Interviewer: The target is an ABC transporter-like protein from Paenibacillus larvae, possibly one domain of it. The binder is a nanobody of 117 residues. These are the starting sequences.
Target sequence: MGSRIKIFGYVADNPFLYESLTGYEYITFLSQLWEVSYPEEIVSDLLERFQIKEVYDKRITDYSFGMKKKLAIIGALVHQPKCLILDEPLNGLDPTSAFTAKLFLKEYVNQGNTVFFSTHTLEIAQKLCHRVALLKDGCIYNCDTVENLTQNQSIDLESYYMDVTQSYK
Starting nanobody: QVQLQESGGGLVQAGGSLRLSCAASGSILSDYTTGWYRQAPGKQRELVAVIIGTSPDYADSVKGRFTISRDNAKNTVYLQMDSLRPEDTAVYYCNALRWKNGYSSYWGQGTQVTVSS

The two are predicted to dock like this:
Amino acid sequence: MGSRIKIFGYVADNPFLYESLTGYEYITFLSQLWEVSYPEEIVSDLLERFQIKEVYDKRITDYSFGMKKKLAIIGALVHQPKCLILDEPLNGLDPTSAFTAKLFLKEYVNQGNTVFFSTHTLEIAQKLCHRVALLKDGCIYNCDTVENLTQNQSIDLESYYMDVTQSYK
Amino acid sequence: QVQLQESGGGLVQAGGSLRLSCAASGSILSDYTTGWYRQAPGKQRELVAVIIGTSPDYADSVKGRFTISRDNAKNTVYLQMDSLRPEDTAVYYCNALRWKNGYSSYWGQGTQVTVSS
């Protein structure tokens, strides 16, 4: 039975995990749900990169928020999607974890995949994104490349956003 | 299958320099994200430097002292390590990663770098 949602992976800002499970049990459950073999190479490598290998056999209820978010990212990848949809993916991560997650997203995109993510931190959007959609009051005010919005780095994205949003009081 | 072989490790005094090499066989490294990781005794493996496309990035602890580069003609990635500190002592591993057409990640066997005070 095929699934059209198989090309997407999703991670919420506060991911829902079955916290009575261990990390291993949770990833195994997701593999069964997607009807894929447990992806040993992906999981083993990402556990190492995200530095949560030593807690993988512990119950998720004992994980920090950052550890839960990193496990959720691994879980979103078990079926090898071509597009990740991430809600505040760096929120709540310590600097080392945020750095690792940013590089992971860059690698994923550089290899021909797609990432859509939300953030309230415009500096991250400016440094990481190719295109940005700026929202205010539930509406898209502008959607363009970072280069156009920043006038080829003549201004930063935060300055642009403040000009646009404060002009429309 | 990609095979990666690191070389260039050794013993060096603090303030010294080393150049690590990672030669690849079985595939072309320019199709991969390539980088260097390190693991000190009793610690977890950590990223040191990576080339994503043509753009290098570095861990804060090595920025300004280490330089990653790739020579596509020799199918080799390098790590130039300057101003070495005892804290840089670790086994250094080369990695090649590709997401295209499925996940592929390959690691070398590692090369020991020891920095004495």
């Amino acid at each position: 039975m095929g699934s059209r949602i198989k090309i997407f992976g999703y991670v919420a800002d506060n991911p829902f995990l079955y916290e009575s499970l261990t990390g291993y049990e949770y990833i195994t459950f997701l593999s069964q749900l997607w009807e894929v073999s447990y992806p040993e190479e992906i999981v083993s490598d990402l556990l190492e990169r995200f530095q949560i290998k030593e807690v993988y056999d512990k119950r998720i209820t004992d994980y920090s928020f950052g550890m839960k978010k990193k496990l959720a990212i691994i879980g979103a990848l078990v079926h090898q999607p071509k597009c990740l949809i991430l809600d505040e993916p760096l929120n709540g991560l310590d600097p080392t974890s945020a750095f690792t997650a940013k590089l992971f997203l860059k690698e994923y995109v550089n290899q021909g995949n797609t990432v859509f993510f939300s953030t309230h931190t415009l500096e991250i959007a400016q440094k990481l994104c190719h295109r940005v959609a700026l929202l205010k009051d539930g509406c898209i005010y502008n959607c363009d490349t970072v280069e156009n919005l920043t006038q080829n780095q003549s201004i930063d994205l935060e300055s642009y956003y403040m000009d646009v949003t404060q002009s429309y009081k | 299958q990609v095979q990666l072989q690191e070389s260039g490790g050794g013993l060096v005094q603090a303030g010294g320099s080393l150049r690590l090499s990672c030669a690849a066989s079985g595939s072309i490294l320019s199709d991969y994200t390539t980088g260097w990781y390190r693991q000190a005794p009793g610690k977890q493996r950590e990223l040191v430097a990576v080339i994503i496309g043509t753009s290098p990035d570095y861990a804060d602890s090595v920025k300004g002292r280490f330089t990653i580069s790739r020579d596509n003609a020799k199918n080799t990635v390098y790590l130039q390590m300057d101003s070495l500190r005892p804290e840089d002592t670790a086994v250094y591993y080369c990695n090649a990663l590709r997401w295209k057409n499925g996940y592929s990640s390959y690691w070398g066997q590692g090369t020991q770098v020891t920095v004495s005070s």
What does the nanobody sit on?

Designer: Mostly on target helices. One stretch, Glu41 to Glu54, is rich in acids but includes Arg49. Another, Phe99 to Gln111, offers Leu103, Lys106 and Glu107. In the starting model, the binder's tryptophan 99 lies over Leu77, Phe104, Glu107, Tyr108 and Gln111, while its arginine 45 pairs with Glu48. Numbering simply counts along each chain. The structures and the binding effects are all computed, and no experiment has tested them.

Interviewer: Trial 1 swaps tyrosine 58 to phenylalanine, in CDR2. What happens?

Designer: The swap is predicted to bind about as well, so the reference stays the starting design. Tyrosine 58 only grazes the target's Phe99, and phenylalanine does the same. Removing a hydroxyl probably matters little where the side chain has so little contact.

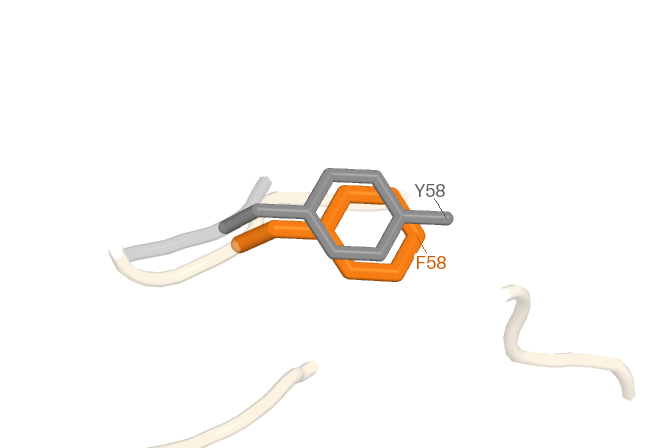
Tyrosine 58 to phenylalanine on the nanobody, old side chain gray and new one orange, with no target residue close enough to be drawn. Each close-up shows one of several predicted models, with close polar atoms joined by dashes; only those that persist from model to model count as bonds in the text.

Interviewer: Trial 2 pairs two CDR3 swaps: asparagine 95 to glutamate and serine 104 to tyrosine.

Designer: Together they are predicted to bind worse, and the reference stands. Asparagine 95 hydrogen-bonds to the target's Arg49, and serine 104 lightly touches Glu41. Neither replacement settles into a reliable position in the model. Glutamate's negative charge may sit poorly near Asp45, but the pair can't be separated.

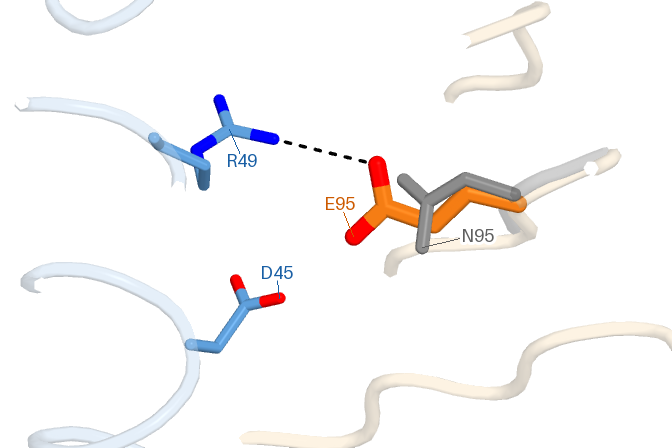
Asparagine 95 to glutamate, shown with target residues Asp45 and Arg49.

Interviewer: Trial 3 swaps tyrosine 103 to glycine, also in CDR3.

Designer: This one is predicted to bind worse, so the reference is unchanged. Tyrosine 103 lies against the target's Glu41, Ile42 and Asp45, hydrogen-bonds to Asp45, and makes a backbone hydrogen bond to Gln80. Glycine has no side chain to replace that packing, which is the likely cost.

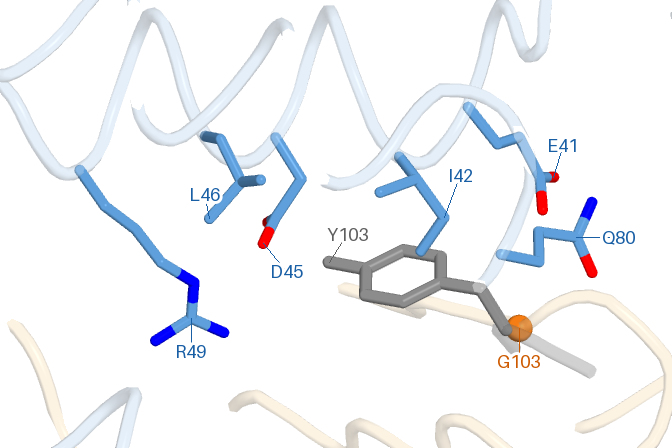
Tyrosine 103 to glycine, with target residues Glu41, Ile42, Asp45, Leu46, Arg49 and Gln80.

Interviewer: In trial 4, threonine 33 in CDR1 goes to tyrosine, and tyrosine 58 in CDR2 to tryptophan.

Designer: Worse binding is predicted for the pair, and the reference holds. Threonine 33 packs against the target's Glu107 and hydrogen-bonds to Gln111. With both swaps in place, the model places neither new side chain with confidence. Tyrosine may be too bulky for position 33, though tryptophan 58 could share the blame.

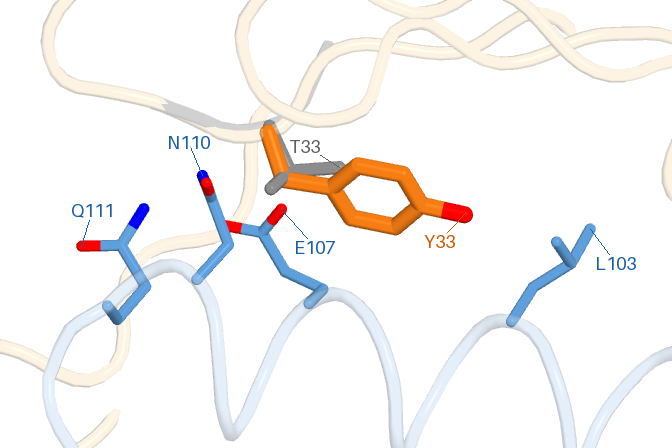
Threonine 33 to tyrosine, beside target residues Leu103, Glu107, Asn110 and Gln111.

Interviewer: Trial 5 combines aspartate 57 to glutamate, in CDR2, with leucine 97 to valine, in CDR3.

Designer: The pair is predicted to bind better and becomes the reference. Glutamate 57 keeps aspartate's packing on the target's Leu103 and its salt bridge with Lys106. Valine 97 still packs on Glu107. Elsewhere, leucine 47 and valine 50 lose Leu103, and asparagine 95 loses Arg49, so the contacts don't explain the gain. What they do show is that an acid at 57 suits a lysine neighbor.

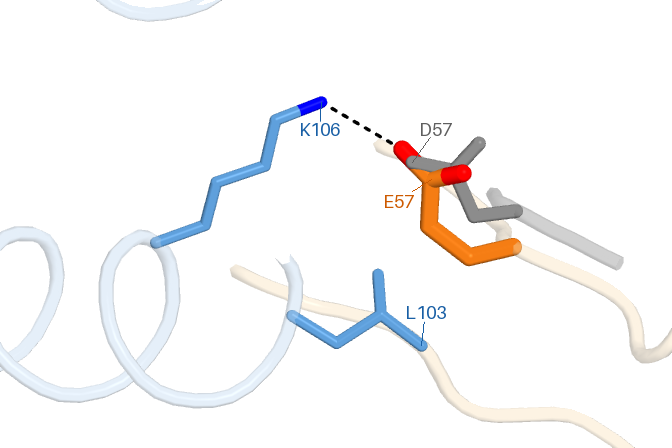
Aspartate 57 to glutamate, with target residues Leu103 and Lys106.

Interviewer: Trial 6 starts from that reference and swaps threonine 33 to tyrosine and tyrosine 103 to valine.

Designer: It is predicted to bind far worse, so neither swap is kept. Both original residues have the target contacts already described, and neither replacement finds a dependable position. Valine is smaller than tyrosine and lacks its aromatic ring, so it probably covers Ile42 and its neighbors less well. Tyrosine 33 may add to the harm.

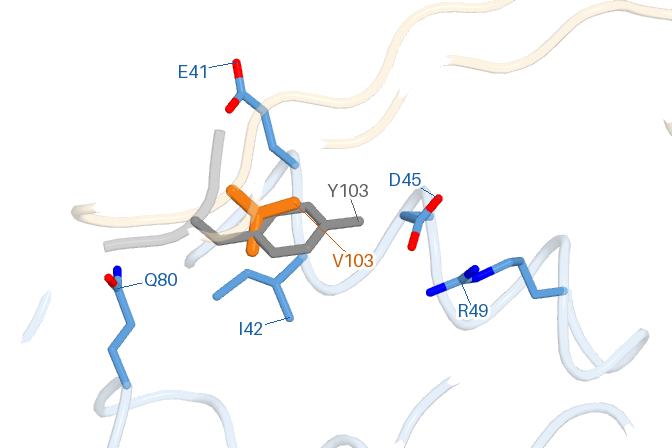
Tyrosine 103 to valine, with target residues Glu41, Ile42, Asp45, Arg49 and Gln80.

Interviewer: Trial 7 puts tyrosine at two positions: isoleucine 52 in CDR2 and valine 97 in CDR3.

Designer: That combination is predicted to bind worse, and the reference remains. Tyrosine 52 keeps contact with the target's Lys106 and Asn110, gaining Glu107 but losing Leu103. Tyrosine 97 holds Glu107 and adds Arg49, while tyrosine 103 loses Glu41. Contact is largely maintained, so the contacts leave the drop unexplained; the added bulk may strain the fit.

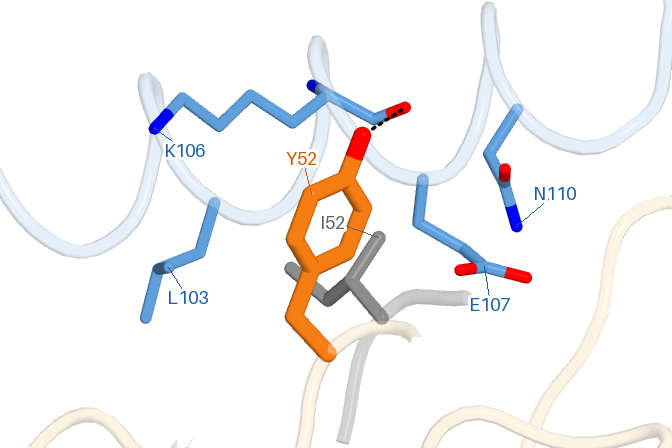
Isoleucine 52 to tyrosine, near target residues Leu103, Lys106, Glu107 and Asn110.

Interviewer: Trial 8 swaps tyrosine 103 to phenylalanine, alone.

Designer: Phenylalanine is predicted to bind better here, and it joins the reference. It still packs on the target's Glu41, Ile42 and Asp45, but the hydrogen bonds to Asp45 and Gln80 disappear. Elsewhere, tryptophan 99 gains a hydrogen bond to Glu107, and arginine 45 packs on Glu48. The aromatic ring seems to matter more than the hydroxyl.

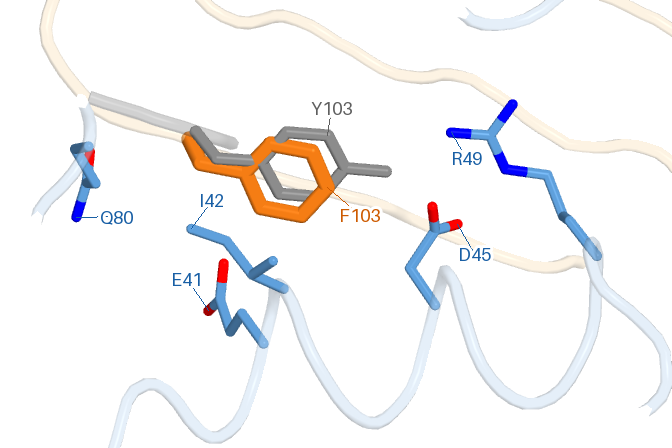
Tyrosine 103 to phenylalanine, with target residues Glu41, Ile42, Asp45, Arg49 and Gln80.

Interviewer: Trial 9 brings in two histidines, at phenylalanine 103 and serine 104.

Designer: The double swap is predicted to bind far worse, leaving the reference as it was. Histidine 103 actually retains the packing and adds hydrogen bonds to the target's Asp45 and, through its backbone, Gln80. Histidine 104 has no steady partner, and arginine 45 loses its packing on Glu48 and its backbone bond to Gln51. Histidine is more polar than phenylalanine, which may count against it, but its own contacts don't show why.

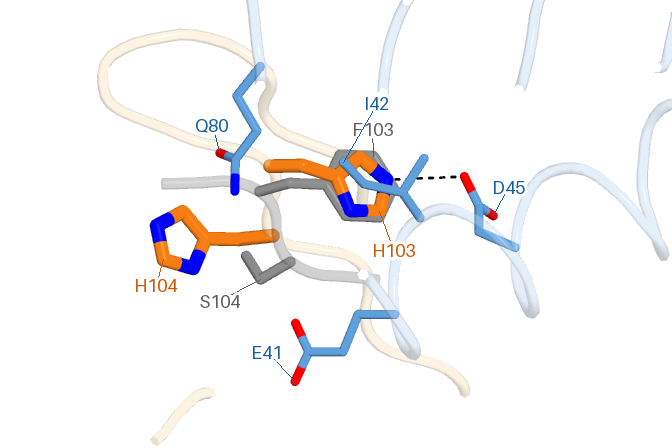
Phenylalanine 103 and serine 104, both to histidine, with target residues Glu41, Ile42, Asp45 and Gln80.

Interviewer: Trial 10 takes threonine 33 to valine in CDR1 and serine 105 to glycine in CDR3.

Designer: These two together are predicted to bind better, and both enter the reference. Valine 33 gives up threonine's hydrogen bond to the target's Gln111 but packs on both Glu107 and Gln111. Glycine 105 loses serine's contacts with Asp45, to which asparagine 95 now hydrogen-bonds. The backbone of aspartate 31 also bonds to Gln111. Valine's nonpolar surface may help, but the credit can't be divided.

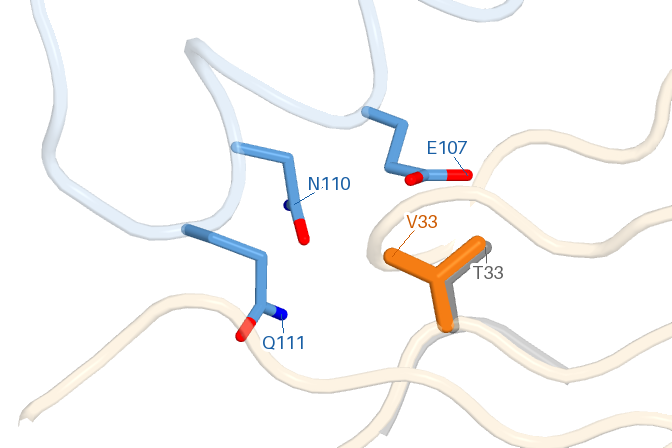
Threonine 33 to valine, with target residues Glu107, Asn110 and Gln111.

Interviewer: Trial 11 changes CDR2 twice: isoleucine 52 to tryptophan and glutamate 57 to lysine.

Designer: Far worse binding is predicted, so the reference keeps both residues. Isoleucine 52 packs on the target's Lys106 and Asn110, while glutamate 57 has its salt bridge with Lys106. The model finds no convincing position for either newcomer. Lysine 57 would likely repel Lys106, and tryptophan's bulk may hurt too.

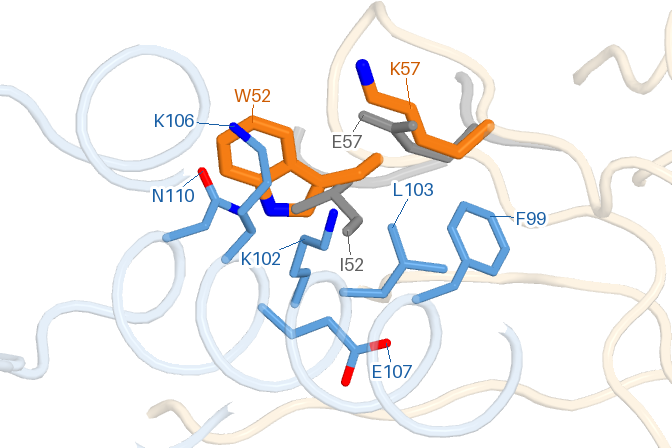
Isoleucine 52 to tryptophan and glutamate 57 to lysine, with target residues Phe99, Lys102, Leu103, Lys106, Glu107 and Asn110.

Interviewer: Trial 12 swaps glutamate 57 to glutamine and phenylalanine 103 to lysine.

Designer: The prediction is again far worse, and the reference survives. Glutamine lacks the charge needed for a salt bridge with the target's Lys106. Lysine 103 replaces a ring that packs on Glu41, Ile42 and Asp45. Its charge might seem to suit those acids, yet it gets no firm placement, perhaps because it lacks an aromatic surface.

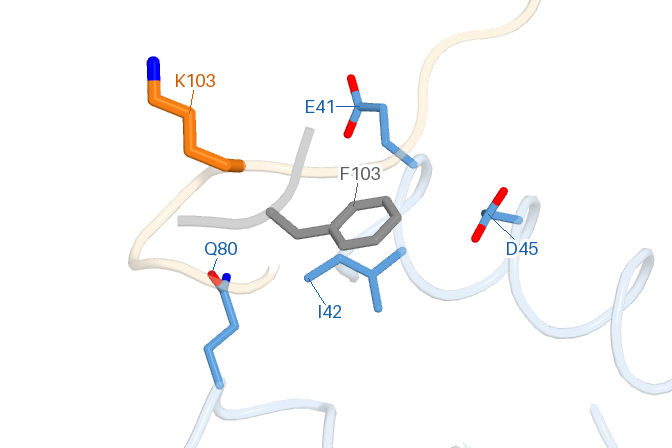
Phenylalanine 103 to lysine, with target residues Glu41, Ile42, Asp45 and Gln80.

Interviewer: Trial 13 introduces asparagine twice, at isoleucine 52 and serine 104.

Designer: This pair is predicted to bind far worse, and the reference doesn't move. Isoleucine 52 loses its defined packing on the target's Lys106 and Asn110, and serine 104 its light touch on Glu41. Polar asparagine probably makes a poor stand-in for greasy isoleucine, though the trial doesn't isolate it.

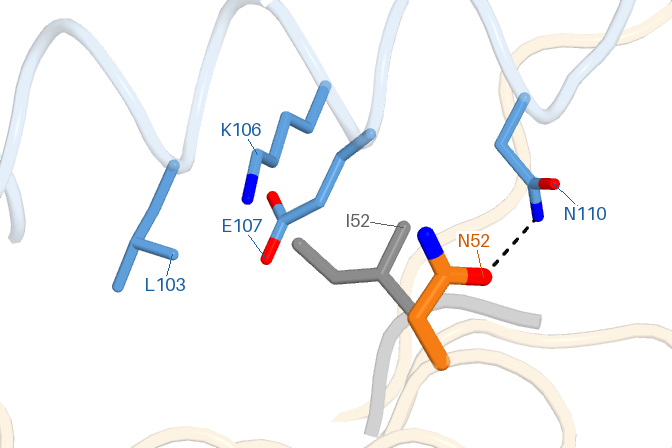
Isoleucine 52 to asparagine, with target residues Leu103, Lys106, Glu107 and Asn110.

Interviewer: Trial 14 swaps serine 104 to alanine by itself.

Designer: Alanine is predicted to bind about equally well, so the reference is retained. The slight contact with the target's Glu41 goes, and tryptophan 99 loses its packing on Leu46. Serine's hydroxyl apparently contributes little here.

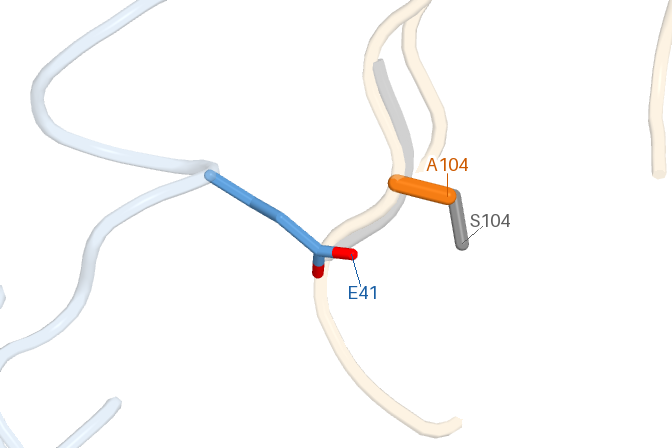
Serine 104 to alanine, beside target residue Glu41.

Interviewer: Trial 15 swaps glutamate 57 to aspartate and valine 97 to leucine, restoring the starting residues at both positions.

Designer: Going back is predicted to bind far worse, so glutamate and valine stay. Aspartate 57 keeps the salt bridge with the target's Lys106 but loses Leu103, perhaps because it is shorter. Leucine 97 still packs on Arg49 and Glu107. Hydrogen bonds from aspartate 31, asparagine 95 and tryptophan 99 vanish, although leucine 47 and valine 50 regain Leu103.

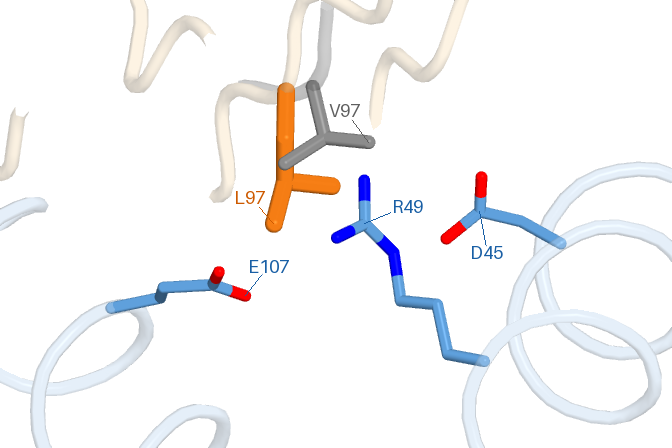
Valine 97 to leucine, with target residues Asp45, Arg49 and Glu107.

Interviewer: Which design stands at the end?

Designer: The reference set in trial 10. It carries valine 33, glutamate 57, valine 97, phenylalanine 103 and glycine 105, and is predicted to bind far better than the starting design.
Final nanobody: QVQLQESGGGLVQAGGSLRLSCAASGSILSDYVTGWYRQAPGKQRELVAVIIGTSPEYADSVKGRFTISRDNAKNTVYLQMDSLRPEDTAVYYCNAVRWKNGFSGYWGQGTQVTVSS

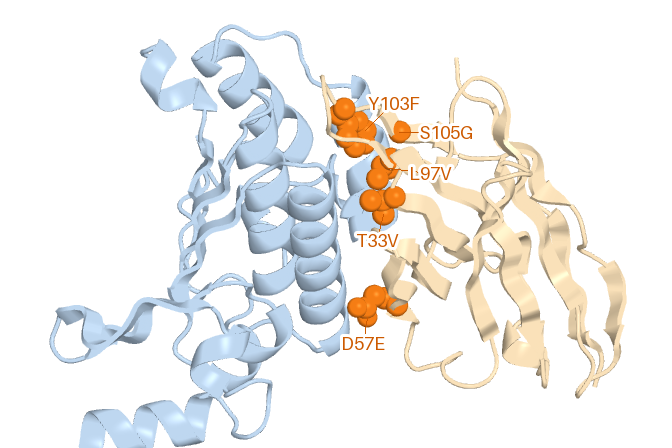
The whole final complex, target pale blue and nanobody pale orange, with the side chains that differ from the start as orange spheres.

Interviewer: So what does this target want from a binder?

Designer: The predictions favor an aromatic, nonpolar side chain at 103, against Glu41, Ile42 and Asp45. Phenylalanine beats tyrosine on its own, and glycine alone is worse; valine, histidine and lysine fail only in pairs. At 57, they favor an acid facing Lys106, with glutamate paired with valine 97 ahead of aspartate paired with leucine. Avoid lysine or glutamine there, though both were tried only alongside other swaps.

Keep isoleucine at 52: tyrosine, tryptophan and asparagine all sit in losing pairs. At 33, small valine appears in a winning pair, and tyrosine in two losing ones. Position 104 asks for little, since alanine matches serine, but larger residues there come only in losing pairs. Position 58 tolerates phenylalanine. Tryptophan 99 and arginine 45 make many of the modelled contacts, but no trial swaps them, so their importance is inferred from the contacts alone.